# A nanobody against a Halapricum protein, one mutation at a time

The target was the twin-arginine translocation signal domain-containing protein from Halapricum.

Target sequence: MRRRRFLTGAATGAVVGTAGCIGGEVILTKDEMVPVPPEDGRIFELPSDGDEIEYIARDDRPFSVYVFGSDSALEAYKMYIDEDEETPDDRPSGVDSLSKRTVMLRGSPDELHEASTENKGREPLNVDGTGYLVLDNSNYESDPSANDERLTVQLTLKVVSSTLPI

Starting nanobody, numbered sequentially along the chain: QVQLQESGGGLVQPGGSLRLSCAASGGLRFSRRASWVRQAPGEGREWVSSIYWRSGRTIYADSVKGRFTIARDNVKNTLYLLMDSLKSDDTAVYYCAKGDVASYDGPIIHWGQGTQVTVSS

Here is the predicted structure of the unmutated complex.
């Protein structure tokens, strides 16, 4: 009847949530091509009840991904890339384990550049409150090349909430 | 309350010119990056141009480079888009925006009401 009883719920629609029910429930999914204008950053708000994250981001040009763990960190990022006169000298880095520059995938026919969570897997999202994932086409931390071309980033993003208290 | 108001749209022949204006008011001042974004019928929003308010540095989408000029007037708190050599493909509603336009639906961006530009043959 039910192959794995709770798995009929697994089957398929809402079941994706039950497939992760001991390890958590997926509460955000993005799978899209994301345009990022020159010298700008595309921001995705991460749900405040998210505990883990996984992402893969690819384009045929190099770029950076940041995860900011606070509104003030995101505001500082925006001030910098928008050349605000009150931009702090101190630019907050993103969450170290989640914020990274792309690397070129060896052997890819189109010389793709990729940033992802470690081993393309799920990692702790260790932010208090609302977090932000940014696909960055600016010179926020790295100099040098002009970012005068648009990106079109293939993004896969998931955020997971624990279904168990604790 | 409307804090960004576009004007200067209208009907124009191919090859013609228009000047769009966007006045900020109600305590909103242009700062950081100010931008023009357009949306043609049935299409997504397309970034057109930005200006960095303090430095005056400008950037343009390839589709408009050489034909459009973005400008600012800090005294009037007003953003402009000078459009020359207009084509039918430029037909759209044009919005001015203050903030991070890469996140078109983002939580920290101010949009105007939009002004229609129609390039008719």
């Amino acid at each position: 009847m039910r192959r794995r009883r709770f798995l009929t719920g697994a089957a398929t629609g809402a079941v994706v949530g039950t497939a992760g029910c001991i390890g958590g429930e997926v509460i955000l999914t993005k799978d899209e091509m994301v345009p990022v204008p020159p010298e700008d950053g595309r921001i995705f708000e991460l749900p405040s009840d998210g505990d883990e994250i996984e992402y893969i981001a690819r384009d045929d040009r190099p770029f950076s991904v940041y995860v900011f763990g606070s509104d003030s960190a995101l505001e500082a990022y925006k001030m910098y890339i928008d050349e605000d006169e009150e931009t702090p000298d101190d630019r907050p880095s993103g969450v170290d384990s989640l914020s990274k520059r792309t690397v070129m995938l060896r052997g890819s026919p189109d010389e793709l550049h990729e940033a992802s969570t470690e081993n393309k897997g799920r990692e702790p999202l260790n932010v208090d409150g609302t977090g932000y994932l940014v696909l960055d086409n600016s010179n926020y931390e790295s100099d040098p090349s002009a970012n005068d071309e648009r990106l079109t980033v293939q993004l896969t993003l998931k955020v997971v909430s624990s279904t168990l208290p604790i | 309350q409307v804090q960004l108001q576009e004007s200067g749209g209208g009907l124009v022949q191919p090859g013609g010119s228009l000047r769009l204006s966007c006045a900020a008011s109600g305590g909103l001042r242009f700062s950081r990056r100010a931008s023009w974004v357009r949306q043609a019928p049935g299409e997504g929003r397309e970034w057109v141009s930005s200006i960095y308010w303090r430095s005056g540095r400008t950037i343009y989408a390839d589709s408009v480079k050489g034909r459009f000029t973005i400008a600012r007037d800090n005294v009037k708190n007003t953003l402009y888009l000078l459009m020359d050599s207009l084509k039918s493909d430029d037909t759209a509603v044009y919005y001015c925006a203050k903030g991070d336009v890469a996140s078109y639906d983002g939580p920290i961006i101010h949009w105007g009401q939009g002004t229609q530009v129609t390039v008719s043959s």

None of these binders was made or assayed, so all structures and binding outcomes are computed predictions.

## 1. Ala102 to Leu

The first trial changed the binder's Ala102 to Leu in CDR3. The alanine rested against target Asp40 and Arg42, with a backbone hydrogen bond to Arg42. The mutant scored below the parent sequence and was dropped. It could not be placed reliably, perhaps because leucine was too bulky where the loop met a target strand.

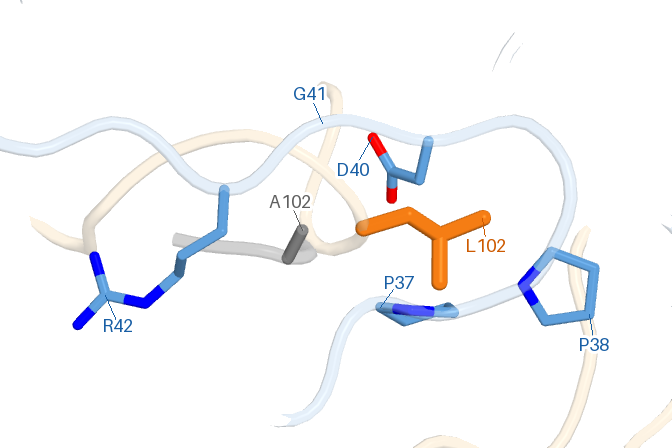
Ala102 to Leu, laid onto the parent pose near target Asp40 and Arg42, with the old side chain gray, the new one orange and target residues blue. In every panel, a dashed line is a polar contact in that particular model; some don't hold up in repeat predictions, and the text doesn't count them.

## 2. Tyr52 to Asp

In CDR2, Tyr52 to Asp replaced a side chain that hydrogen-bonded to target Glu39 and lay against Asp82 and Glu83. The parent sequence scored above this variant and was retained. No dependable pose emerged, but trading a ring for a carboxylate among acidic residues probably cost packing and added repulsion.

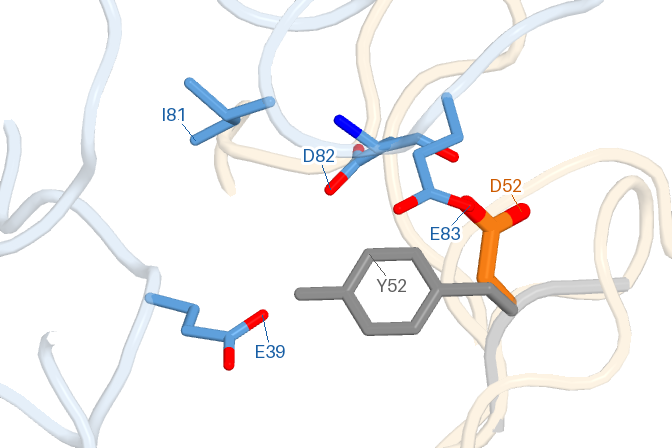
Tyr52 to Asp, superimposed on the parent pose beside target Glu39, Asp82 and Glu83.

## 3. Ile108 to Asp

Ile108 to Asp altered a CDR3 residue that had no consistent contact with the target. It scored far above the parent sequence and was carried forward. The aspartate formed a salt bridge with Lys78 on a target helix, and the binder shifted. The gain plausibly came from giving that lysine a complementary charge, which isoleucine could not offer.

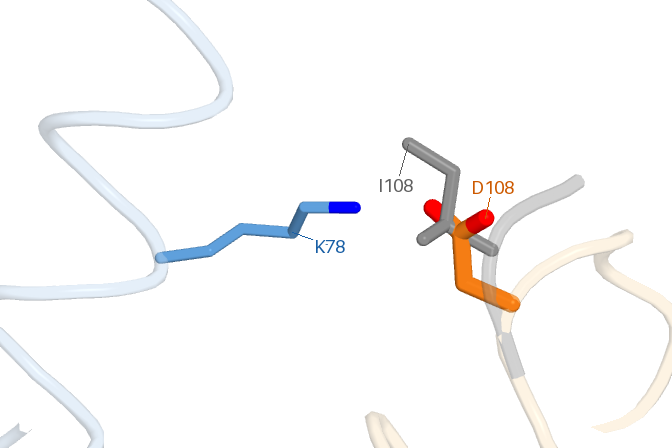
Ile108 to Asp, with target Lys78.

## 4. Val101 to Ile

Val101 to Ile enlarged a CDR3 side chain that only grazed target Pro37 and Asp40. The result scored far below the parent sequence, which kept its valine. Isoleucine packed against Pro37, a contact that does not explain so large a loss, though the loop may have had little room to spare.

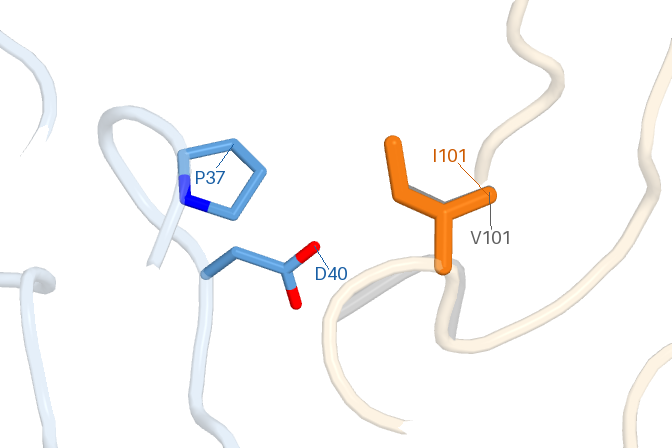
Val101 to Ile, near target Pro37 and Asp40.

## 5. Arg32 to Lys

Arg32 to Lys preserved a positive charge in CDR1. The arginine formed salt bridges with target Glu75 and Asp84 and packed against Asp82 and Asp84. Scoring far below the parent sequence, the mutant was set aside.

Lysine kept the Asp84 bridge and Asp82 packing but lost Glu75. The pose moved, and binder Tyr52 gained a hydrogen bond to the backbone of target Ile81. Arginine's broad guanidinium group could apparently span two carboxylates where lysine's amine served only one.

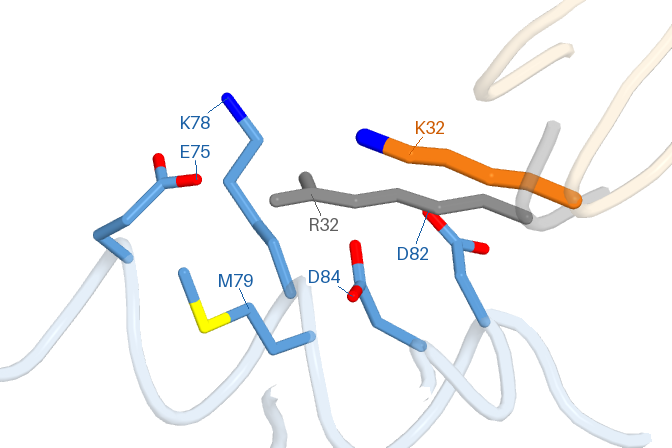
Arg32 to Lys, among target Glu75, Asp82 and Asp84.

## 6. Pro107 to Gln

Pro107 to Gln changed a CDR3 residue with no lasting target contact. This variant scored far below the parent sequence and was discarded. With no trustworthy pose, contacts offer no explanation. Proline restricts the backbone, so it may have held the loop in a useful shape.

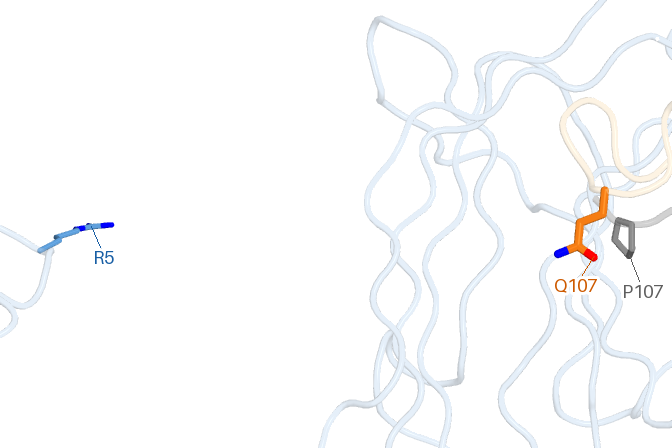
Pro107 to Gln, with target Arg5.

## 7. Asp100 to Ile

Asp100 to Ile removed a CDR3 carboxylate that sat close to the like charge of target Asp40. The mutation scored far below the parent sequence and was not kept.

Isoleucine packed against target Lys78 and Ile81 in a shifted pose. Binder Arg54 gained a salt bridge to target Glu85, and the backbones of binder Val101 and Ala102 gained hydrogen bonds to target Asp40. These gains leave the result unexplained, although a hydrocarbon may have shielded nearby carboxylates from water without offering them a partner.

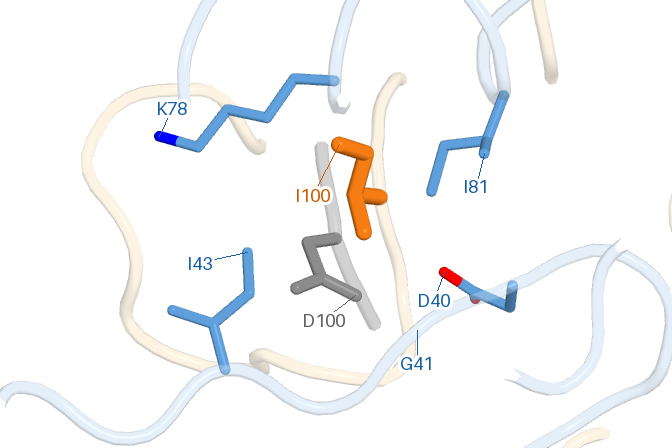
Asp100 to Ile, near target Asp40, Lys78 and Ile81.

## 8. Ser103 to Tyr

Ser103 to Tyr replaced a small CDR3 side chain that hydrogen-bonded to the backbone of target Ile43. Tyrosine scored below the parent sequence, so serine stayed. The new residue lay against Ile43 and hydrogen-bonded to target Glu45, while binder Asp62 no longer sat near the like charge of target Glu149. The serine's short link to the strand backbone was presumably worth more than these changes.

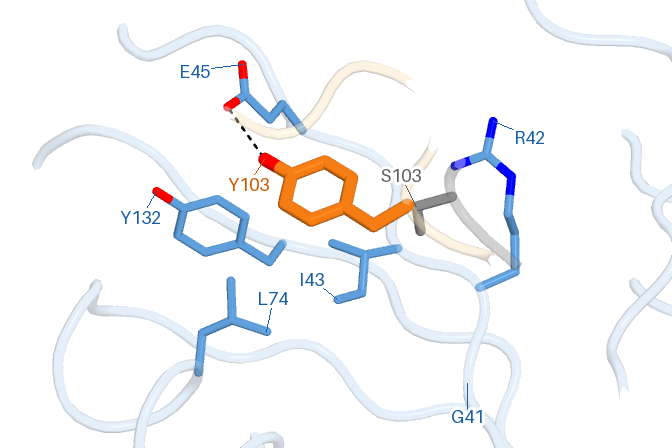
Ser103 to Tyr, beside target Ile43 and Glu45.

## 9. Arg33 to Gly

Arg33 to Gly removed a CDR1 side chain that formed salt bridges with target Asp40 and Asp82, packed against Asp40, and hydrogen-bonded to the backbones of Glu39 and Ile81. The variant scored below the parent sequence and went no further. Glycine made no persistent contact and the binder adopted a different pose, suggesting that the arginine helped set its orientation.

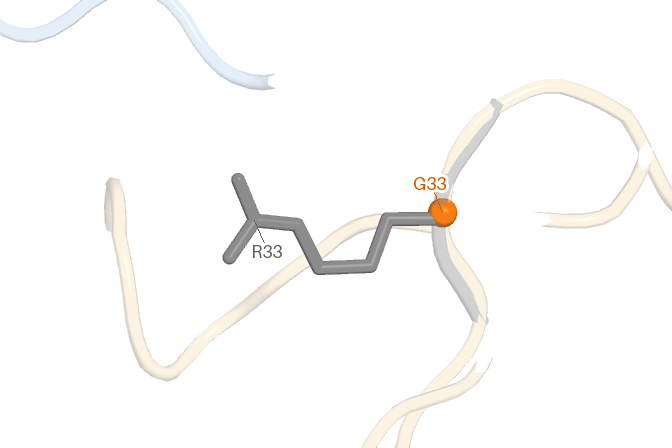
Arg33 to Gly, with the old binder laid onto the new pose and no target residue near enough to draw.

## 10. Arg33 to Leu

Arg33 to Leu put a hydrophobic side chain in place of the same links to target Glu39, Asp40, Ile81 and Asp82. The parent sequence scored far above it and remained in use. The complex could not be modelled with confidence. Bulk was probably no substitute for charge and hydrogen-bond donors in this oxygen-rich site.

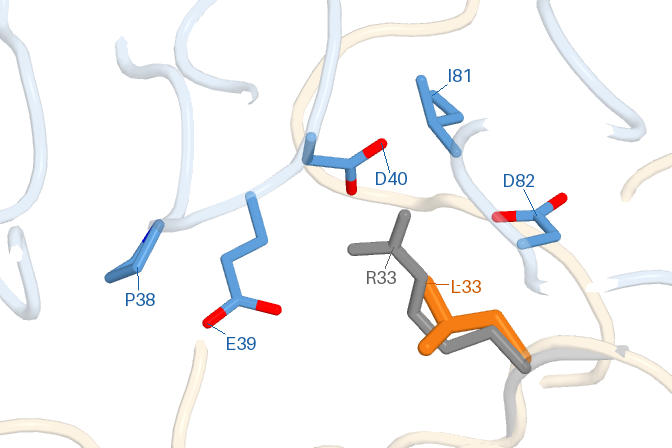
Arg33 to Leu, laid onto the parent pose near target Glu39, Asp40, Ile81 and Asp82.

## 11. Asp105 to Glu

Asp105 to Glu lengthened the CDR3 side chain that formed a salt bridge with target Arg42. It scored below the parent sequence and was dropped. Glutamate held no regular contact despite its identical charge, so the extra methylene likely misplaced the carboxylate or left it too mobile.

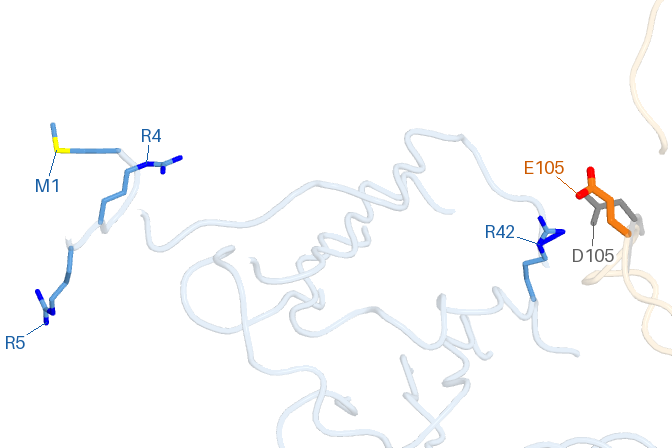
Asp105 to Glu, with target Arg4, Arg5 and Arg42.

## 12. Ser55 to Lys

In CDR2, Ser55 to Lys replaced a hydrogen-bond partner of target Glu83. The mutant scored about level with the parent sequence, which was retained. Lysine found no stable partner, but binder Arg54 gained a salt bridge with target Glu85. Either that compensated, or the serine's bond contributed little.

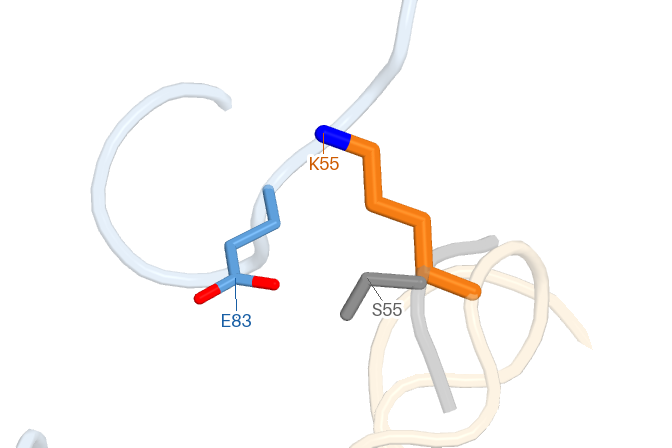
Ser55 to Lys, near target Glu83.

## 13. Ser55 to Gly

Ser55 to Gly stripped away the side chain that hydrogen-bonded to target Glu83. This one scored below the parent sequence and was rejected. Glycine had no steady contact, and the pose shifted. Since lysine had lost the same bond without penalty, added loop flexibility or the lack of a compensating contact may have been responsible.

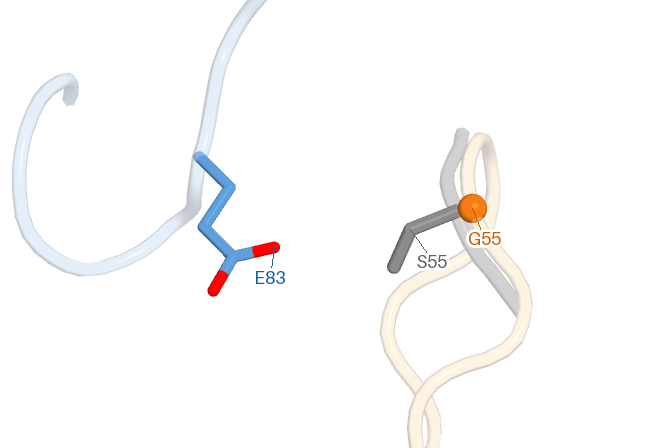
Ser55 to Gly, with target Glu83.

## 14. Arg32 to His

Arg32 to His revisited the CDR1 residue that bridged target Glu75 and Asp84 and leaned on Asp82. Histidine scored far below the parent sequence, leaving arginine in place. No reliable pose was found. Shorter and mostly neutral, histidine was unlikely to engage both carboxylates, something lysine had also failed to do.

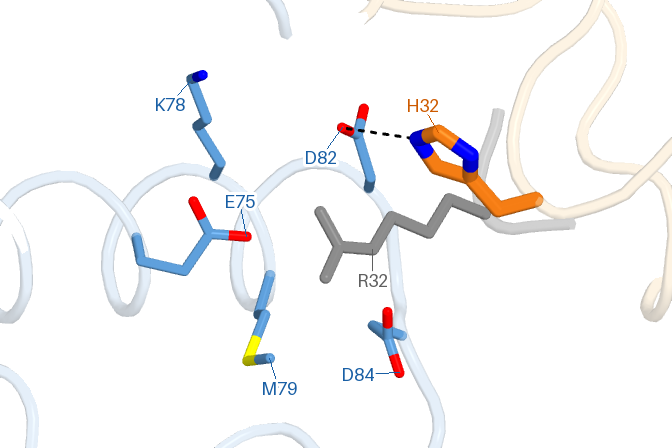
Arg32 to His, near target Glu75, Asp82 and Asp84.

## 15. Arg33 to Ala

Arg33 to Ala truncated the side chain that paired with target Asp40 and Asp82 and reached the backbones of Glu39 and Ile81. It scored far below the parent sequence and was abandoned. Its placement was uncertain. Every replacement here lacked arginine's polar groups, the likely common cause, though the contacts do not show why glycine suffered less.

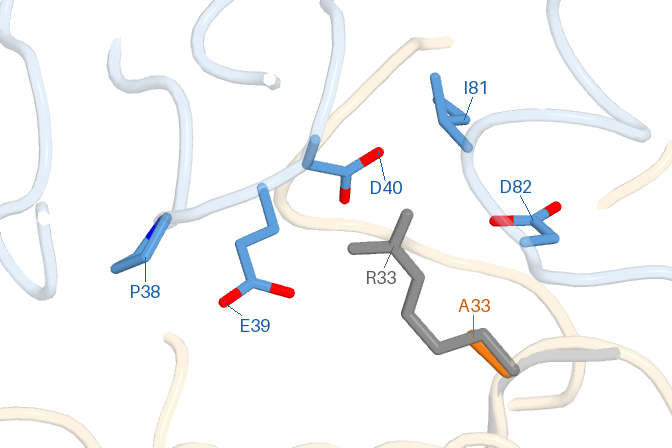
Arg33 to Ala, overlaid on the parent pose by target Glu39, Asp40, Ile81 and Asp82.

## 16. Ala102 to Gly

Ala102 to Gly took the methyl group from the residue that nestled against target Asp40 and Arg42 and bonded to Arg42 through its backbone. The parent sequence scored far above the mutant and was kept.

In a shifted pose, the glycine backbone bonded to Asp40 instead, and binder Ser103 lost its hydrogen bond to target Ile43. Together with the leucine result, this suggested that alanine was small enough to fit while still steadying the loop.

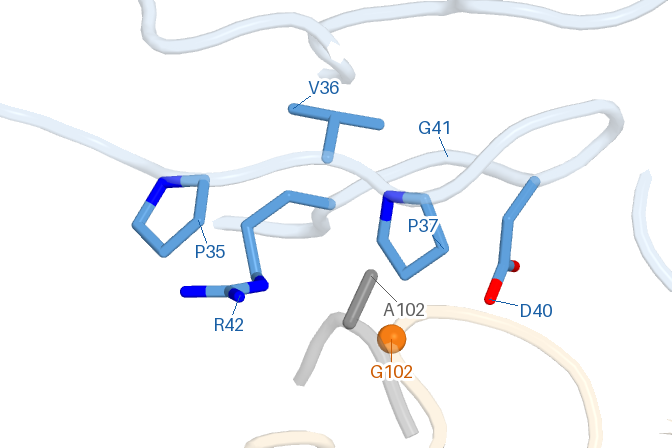
Ala102 to Gly, beside target Asp40, Gly41 and Arg42.

## 17. Arg54 to His

Arg54 to His changed a CDR2 residue that packed against target Glu85, with no salt bridge in the parent sequence. The variant scored above that parent and replaced it. Histidine also packed against Glu85, and the pose shifted. The contacts do not explain the gain, though a compact ring may have been easier to order than a long, flexible chain.

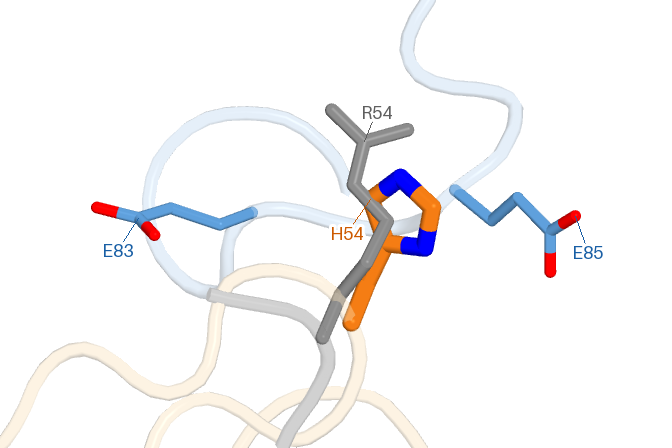
Arg54 to His, near target Glu83 and Glu85.

## 18. Asp100 to His

Asp100 to His substituted an imidazole for the CDR3 carboxylate near target Asp40. It scored above the parent sequence and was adopted.

Histidine hydrogen-bonded to target Asp40 and Asp82 and packed against Lys78, Ile81 and Asp82. Binder Val101 gained a backbone hydrogen bond to target Asp40, while binder Arg33 stopped packing against target Asp82 but kept the salt bridge. Isoleucine had also removed the repulsion and added packing, so histidine's advantage probably lay in bonding to both carboxylates.

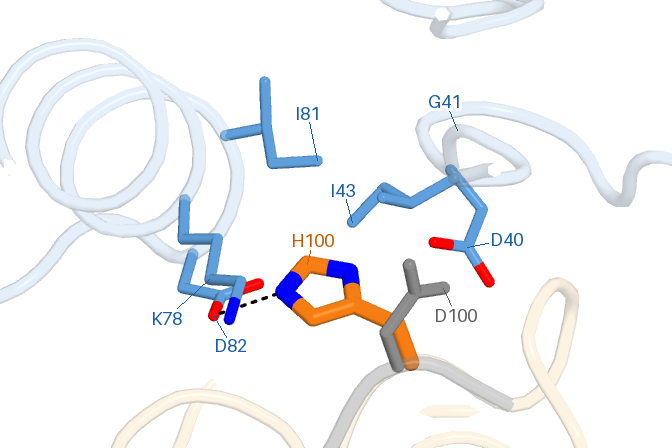
Asp100 to His, among target Asp40, Lys78, Ile81 and Asp82.

## The final design

The best design combined Ile108 to Asp, Arg54 to His and Asp100 to His. It scored far above the starting nanobody and had a confidently predicted interface, in which binder His54 also hydrogen-bonded to target Glu85.

Final sequence: QVQLQESGGGLVQPGGSLRLSCAASGGLRFSRRASWVRQAPGEGREWVSSIYWHSGRTIYADSVKGRFTIARDNVKNTLYLLMDSLKSDDTAVYYCAKGHVASYDGPDIHWGQGTQVTVSS

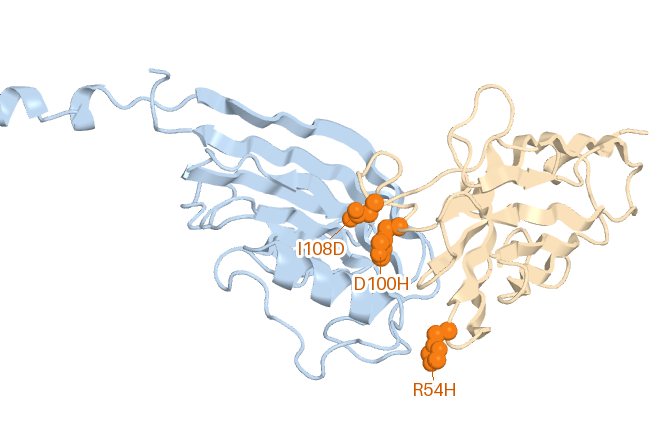
The final complex, with the target pale blue, the binder pale orange and the side chains that differ from the start as orange spheres.

## What this target wants from a binder

The predictions favored well-placed hydrogen-bond donors against this largely acidic surface: arginine at binder position 32 for target Glu75 and Asp84, and arginine at 33 with histidine at 100 for target Asp40 and Asp82. The target's basic Arg42 and Lys78 were best matched by aspartates at binder positions 105 and 108, respectively.

In CDR2, the models preferred Tyr52 and His54, with serine or lysine at 55. In CDR3, they favored the compact Val101, Ala102 and Ser103 along the target strand, with Pro107 retained. Binder Trp47 packed against target Pro37 and Pro38, binder Arg57 paired with target Glu39 and Glu83, and binder Ile59 rested on that same Glu39, but no trial probed their importance.

The predictions argued against extra bulk at binder positions 101 to 103, glycine at 33, 55 or 102, an acid at 52, and hydrophobic side chains at 33 or 100. Even charge-preserving swaps at 32 and 105 were disfavored, suggesting that reach and shape mattered alongside charge.